The binder covers a mostly helical surface of its target, an HTH MarR-type domain-containing protein, where a hydrophobic patch is bordered by charged side chains. All structures are computed, and effects on binding are judged by a model, not measured.

Target sequence: MGQAYRGMQSAFSSTVGHALPRWRILLALHECGQCSQKHLAERCRLDPASLTRQLQAMQKLGWIAREVDPQDNRLTNARLTPAGQVVVDEALPRRAAFFEESLKGLSAADIDTLNRVLSVLEANFLRAADKAPQASGRAVPAAPVPAGTFSAGPTARK

The starting design, a 94-residue helical minibinder: SEEEEKQEYIKMYKAQMKFLLGQLFFILEFQKVSQSMIDKYEKIKRKFPGTKEGEEAEEKIEYSKRLLKLLKKIDKILDGMYNEVEKALKEVMQ

Here is the predicted structure of the unmutated complex.
């Protein structure tokens, strides 16, 4: 699973011409226009330092501009320049081609089946969550495996 | 030790978050392309109503809508998993 995922990321980068995190920033700016760096970090789920490095690099390339928000001096906004817009426009057809190739061999019936399977699993997980104690929202923080479905103190001999 | 165990959990949660973030990025890209295909074929359907081209566009629209619904379900599941791991990491680091 991880190897297939890494292959997809590499193929995406080769085909589209941008690593996925950078592409997400470019696309977010294309879709929303001007956006604060705080909002971009949240939207792209990038830590602030990583986002700043990406924006600085793209600013040096002339693809984005940054400026202080006129209504809140603590915020820095970013937007695509005309050159950045060209970069996005040239990459969009390559992204479409990558998407089409990635779905080759998946029929509408396959998609419907996957939708049904995920709905069943979601329903099963919701029933399991309803059986957990009210404070069991903490069953995840320290134990990624739900070993507690049997008594909390099963005597493990090892 | 307790500190060694804490550091192993931090490493594990950070690896899980990196993996989930990569999946979320990929799934979101597929959603955006799926929507673009819907928009494209809806234009073709409007331009060529009652033709073979219009009927084929309708089939592409329906496929893309089904796919978009699937991708949104996957996105919601992965988003929930990411948020839970992030919460767990913050609690351990406290």
């Amino acid at each position: 699973m991880g190897q297939a995922y890494r292959g997809m990321q590499s193929a995406f980068s080769s085909t589209v011409g941008h690593a996925l995190p950078r592409w997400r920033i470019l696309l977010a700016l294309h879709e929303c226009g001007q956006c604060s760096q705080k909002h971009l970090a949240e939207r792209c789920r990038l830590d602030p330092a990583s986002l700043t490095r990406q924006l600085q690099a793209m600013q040096k390339l002339g693809w984005i501009a940054r400026e202080v928000d006129p209504q809140d001096n603590r915020l820095t906004n970013a937007r695509l320049t005309p050159a950045g817009q060209v970069v996005v426009d040239e990459a969009l057809p390559r992204r479409a081609a990558f998407f089409e190739e990635s779905l080759k061999g998946l029929s509408a019936a396959d998609i419907d089946t996957l939708n049904r399977v995920l709905s069943v699993l979601e329903a099963n997980f919701l029933r399991a969550a309803d059986k957990a104690p009210q404070a069991s929202g903490r069953a995840v923080p320290a134990a990624p495996v739900p070993a507690g479905t049997f008594s909390a103190g099963p005597t493990a001999r090892k | 030790s307790e500190e060694e165990e804490k550091q192993e959990y931090i490493k594990m949660y950070k690896a899980q978050m990196k993996f989930l973030l990569g999946q979320l990025f990929f799934i979101l890209e597929f959603q955006k392309v799926s929507q673009s295909m819907i928009d494209k074929y809806e234009k073709i359907k409007r331009k060529f109503p009652g033709t073979k081209e219009g009927e084929e566009a309708e089939e592409k629209i329906e496929y893309s809508k089904r796919l978009l619904k699937l991708l949104k379900k996957i996105d919601k599941i992965l988003d929930g998993m990411y948020n839970e791991v992030e919460k767990a990491l913050k609690e351990v680091m406290q």

Each design modifies the best sequence so far, the incumbent. Edited positions belong to the binder, and the residues they touch belong to the target.

## Design 1: V33→F

V33, on the binder's first helix, rests against target R95 and F99. The sequence containing V33→F is predicted to bind more tightly and becomes the incumbent. The binder shifts, and F33 meets target A96, F99 and E100. A broad ring probably covers this patch more fully than valine can.

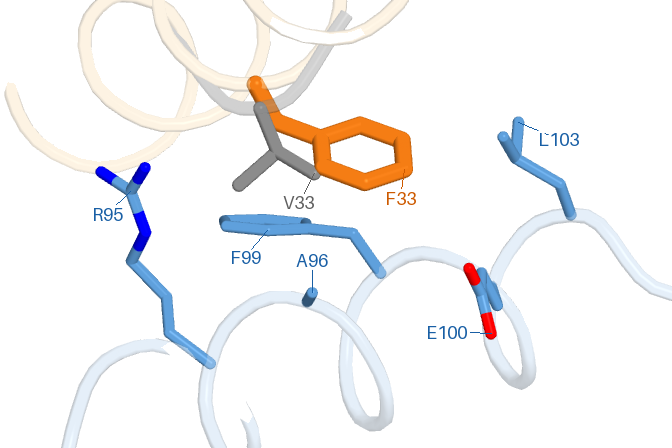
V33→F beside target R95, A96, F99 and E100, with the old side chain gray, the new one orange and target residues blue. In every panel, a dashed line is a polar contact in that particular model; the text follows the consensus of the predictions, so the two can differ.

## Design 2: E29→P

E29, also on the first helix, hydrogen-bonds to target W23, forms a salt bridge with R95 and touches F99. The proline variant is expected to associate far less readily than the incumbent and is dropped. The model cannot place it reliably. Proline removes the carboxylate and tends to break helices, and either effect could be responsible.

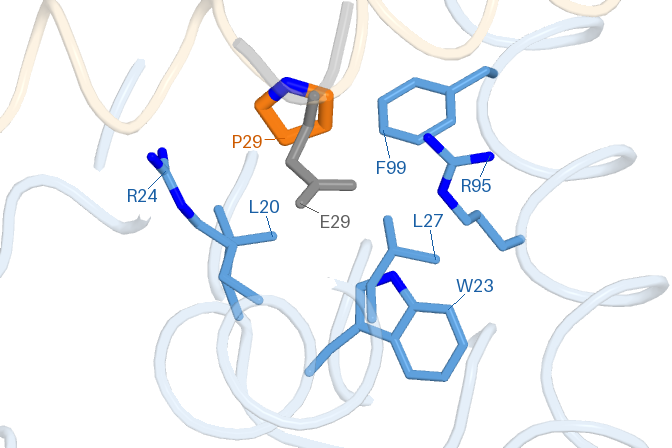
E29→P near target W23, R95 and F99.

## Design 3: E29→A and Q94→N

Alanine replaces the glutamate that engages target W23 and R95, while asparagine replaces terminal Q94, which has no steady partner. The result is a large predicted affinity loss, and neither edit is kept. No dependable binding arrangement emerges. Because alanine suits helices, the missing carboxylate is the likeliest cause, although Q94→N is not tested separately.

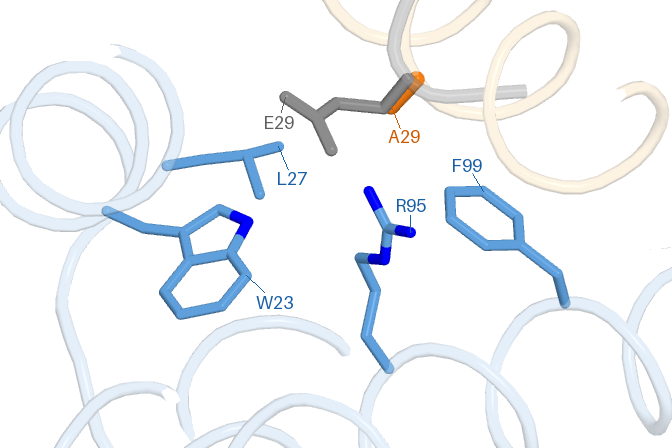
E29→A, laid onto the incumbent's pose, near target W23, R95 and F99.

## Design 4: Q16→I and F25→E

On the first helix, Q16 touches target P144, and F25 lies against L20 and R24. The sequence containing both edits is predicted to bind about as tightly, so the incumbent stays. In a shifted pose, I16 has no lasting contact and E25 only grazes its neighbours. The ring at position 25 may be dispensable.

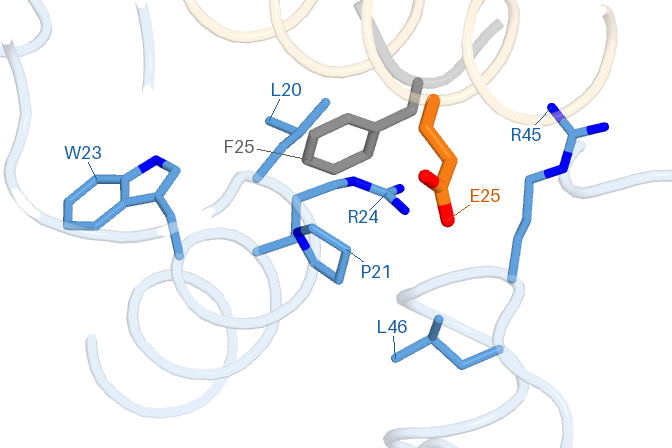
F25→E among target L20, P21, R24, R45 and L46.

## Design 5: Y13→F and F33→L

Y13, on the first helix, touches target P144, while F33 covers A96, F99 and E100. This variant is expected to associate less readily and is set aside. F13 loses P144, and L33 no longer reaches A96. That fits a preference for a ring at position 33, but either edit could contribute.

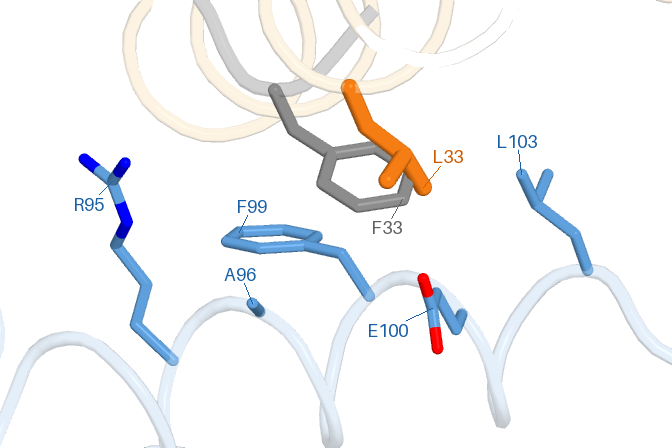
F33→L beside target A96, F99 and E100.

## Design 6: K32→D

K32, on the first helix, forms a salt bridge with target E31 but sits near the positive R43. Reversing its charge brings a predicted affinity gain and is carried forward. The binder moves, D32 pairs with target R24, and binder L28 reaches target R45. An acid plausibly suits this arginine-rich edge better than lysine does.

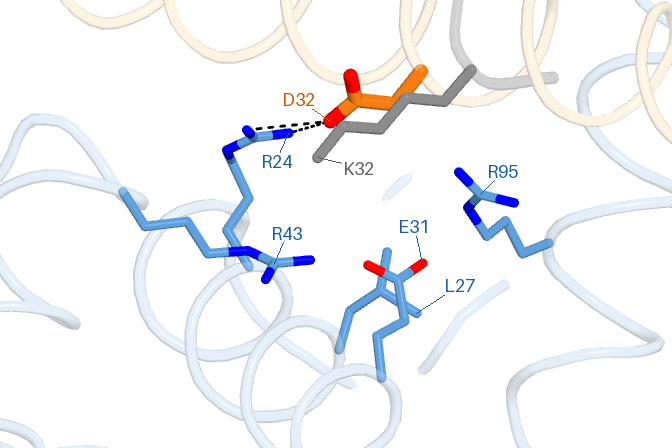
K32→D near target R24, E31 and R43.

## Design 7: Y13→E

In the new incumbent, Y13 makes no consistent contact. The sequence containing Y13→E binds with essentially unchanged predicted tightness and is not kept. The pose shifts, but E13 also finds no partner, which probably explains the indifference.

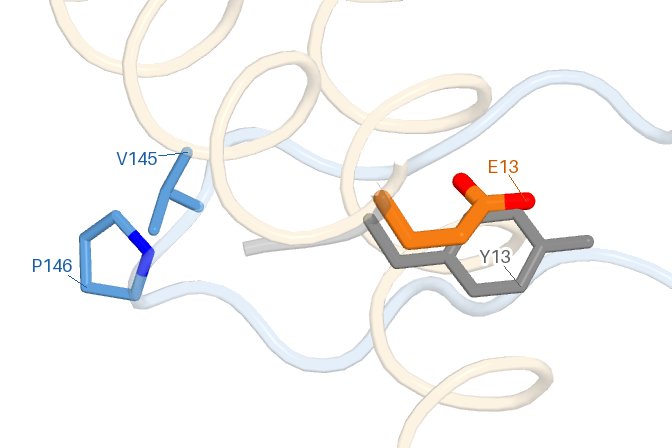
Y13→E with target V145 and P146.

## Design 8: Y63→N and I77→L

On the second helix, Y63 hydrogen-bonds to the backbone of target L106 and nestles against L106, S107, A108 and I111. I77 just brushes L118. The variant is expected to associate less readily than the incumbent, which stays. N63 retains only a glancing contact with A108, while L77 behaves much like isoleucine. Losing tyrosine's reach and hydrogen bond is the more likely cause, though the edits are not separated.

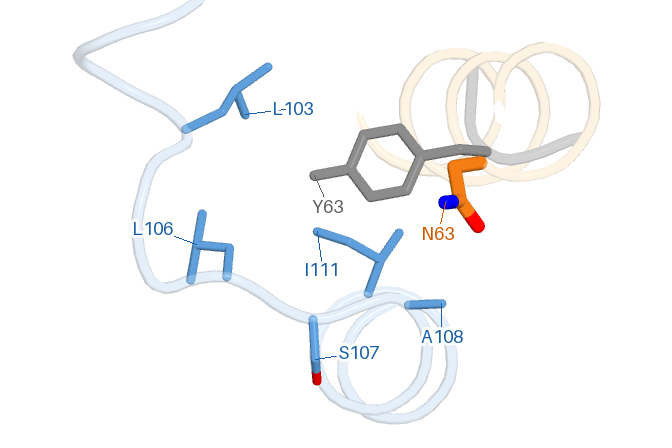
Y63→N beside target L106, S107, A108 and I111.

## Design 9: A88→N

A88, late in the second helix, has no steady partner in the incumbent. The edit leaves predicted affinity at parity and is not adopted. N88 does not engage the target either, suggesting that this position lies outside the working interface.

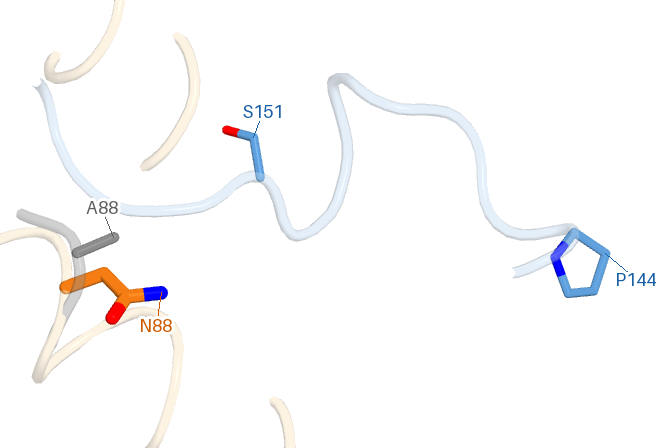
A88→N with target P144 and S151.

## Design 10: L70→N and K87→I

L70, on the second helix, sits against target I111, L114 and N115, with a backbone hydrogen bond to N115. K87 has no regular contact. The sequence containing both edits is predicted to bind far more loosely and is discarded. Its placement is too uncertain to assign contacts. A polar amide probably fits leucine's hydrophobic site poorly, although K87→I may contribute.

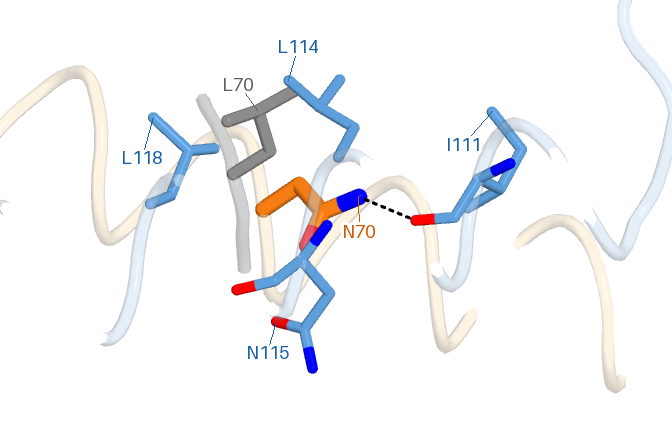
L70→N among target I111, L114, N115 and L118.

## Design 11: F25→V

F25 now leans on target P21 and L46. The valine variant is expected to associate more readily and becomes the incumbent. V25 settles against L20 and R24 instead. A compact hydrophobic side chain may fit here better than a bulky ring, while offering packing that the glutamate of design 4 scarcely provides.

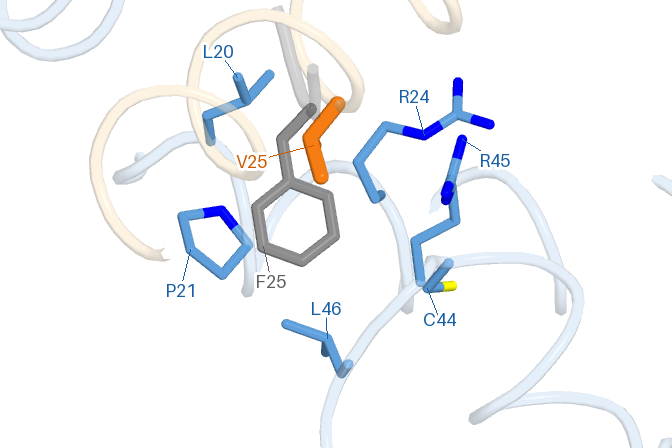
F25→V among target L20, P21, R24 and L46.

## Design 12: L24→I

L24, on the first helix, lies against target R45. Isoleucine gives roughly equal predicted affinity, so leucine stays. I24 only skims R45, while binder M81 picks up target F150, and these changes may offset each other.

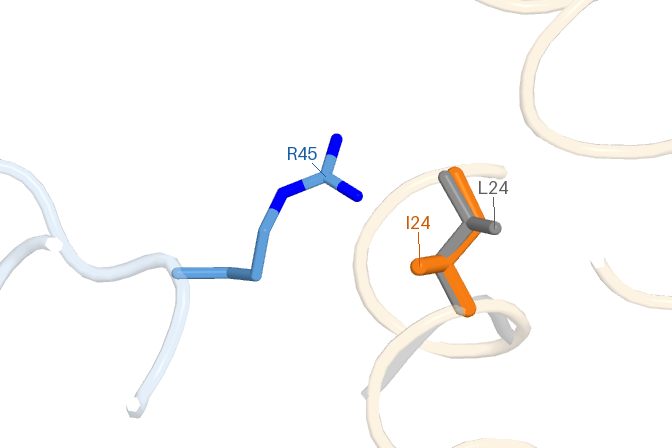
L24→I beside target R45.

## Design 13: S64→Y and D79→V

On the second helix, S64 has no stable contact, and D79 forms a salt bridge with target R45. The sequence containing both edits is predicted to bind more tightly, and both are carried forward. Y64 reaches target L103, while V79 gives up the bridge. As the binder shifts, target R45 gains a backbone hydrogen bond with binder L24 and packing from V25. The benefit could come from the added ring, the repositioning or both.

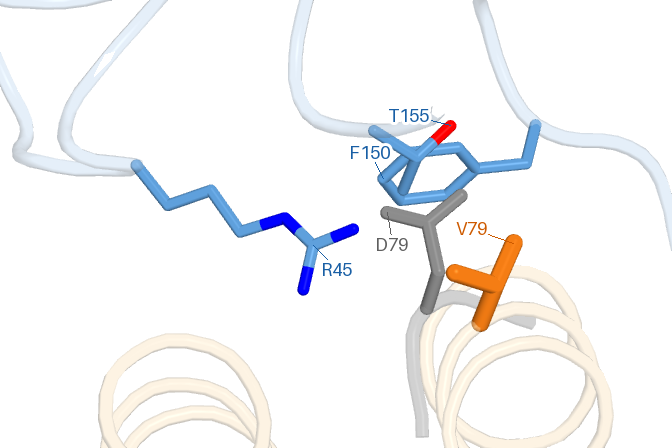
D79→V with target R45, F150 and T155.

## Design 14: R66→V

R66, on the second helix, touches target A108, forms a salt bridge with D112 and makes a backbone hydrogen bond to N115. The variant is expected to associate about as readily as the incumbent, which stays. In a shifted pose, V66 keeps the backbone bond and contacts I111 and D112. This packing may compensate for the lost charge pair.

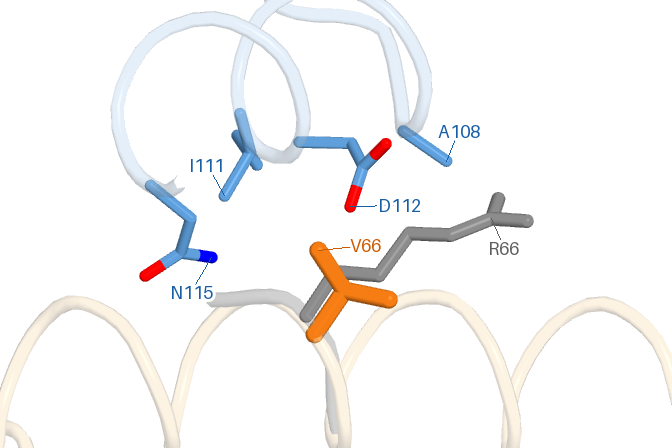
R66→V near target A108, I111, D112 and N115.

## Design 15: F33→Y

F33 now covers target R95, A96 and F99. Tyrosine leaves predicted affinity about level and is not adopted. Despite some movement of the binder, Y33 touches the same residues, suggesting that the ring matters and the hydroxyl adds little.

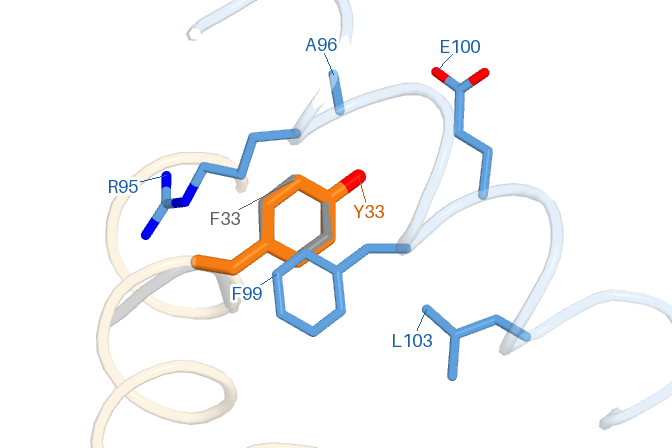
F33→Y beside target R95, A96 and F99.

## Design 16: E84→W

E84, on the second helix, has no persistent partner. The sequence containing E84→W is predicted to bind about as tightly, leaving the incumbent in place. The pose shifts and W84 merely grazes target V145, probably too lightly for its bulk to help.

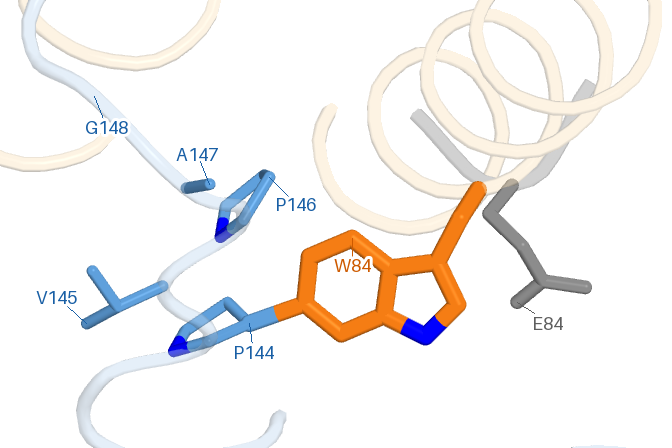
E84→W with target P144, V145 and P146.

## What the predictions favor

The best sequence overall is design 13, which carries F25→V, K32→D, V33→F, S64→Y and D79→V. It is predicted to bind far better than the start, and its interface is modelled with confidence.

Final sequence: SEEEEKQEYIKMYKAQMKFLLGQLVFILEFQDFSQSMIDKYEKIKRKFPGTKEGEEAEEKIEYYKRLLKLLKKIDKILVGMYNEVEKALKEVMQ

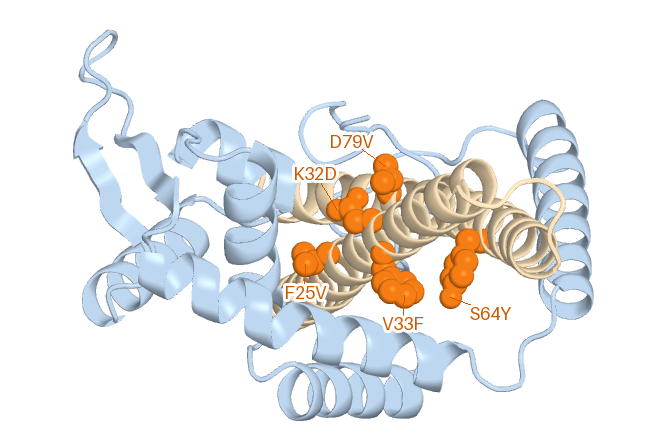
The whole final complex, with the target pale blue, the binder pale orange and side chains that differ from the start as orange spheres.

On the binder's first helix, the predictions favor glutamate at 29, which in the final complex hydrogen-bonds to target W23 and pairs with R24 and R95. Around it, they favor a compact hydrophobic residue at 25, an aromatic ring at 33 against target F99, and aspartate at 32 facing target R24, despite the like charge of target E31 nearby. Binder F26 and F30 also meet the hydrophobic patch, though no edit tests them.

On the second helix, they favor leucine at 70 against target I111 and L114, tyrosine at 63 reaching the backbone of target L106, and tyrosine at 64 together with valine at 79. These preferences all rest on paired edits and are less certain. Position 66 accepts either arginine or valine.

The substitutions tried at peripheral binder positions 13, 84 and 88 offer no predicted benefit. The changes to avoid are removing the carboxylate at 29, trading the ring at 33 for a smaller aliphatic side chain and, probably, putting short polar residues at 63 or 70.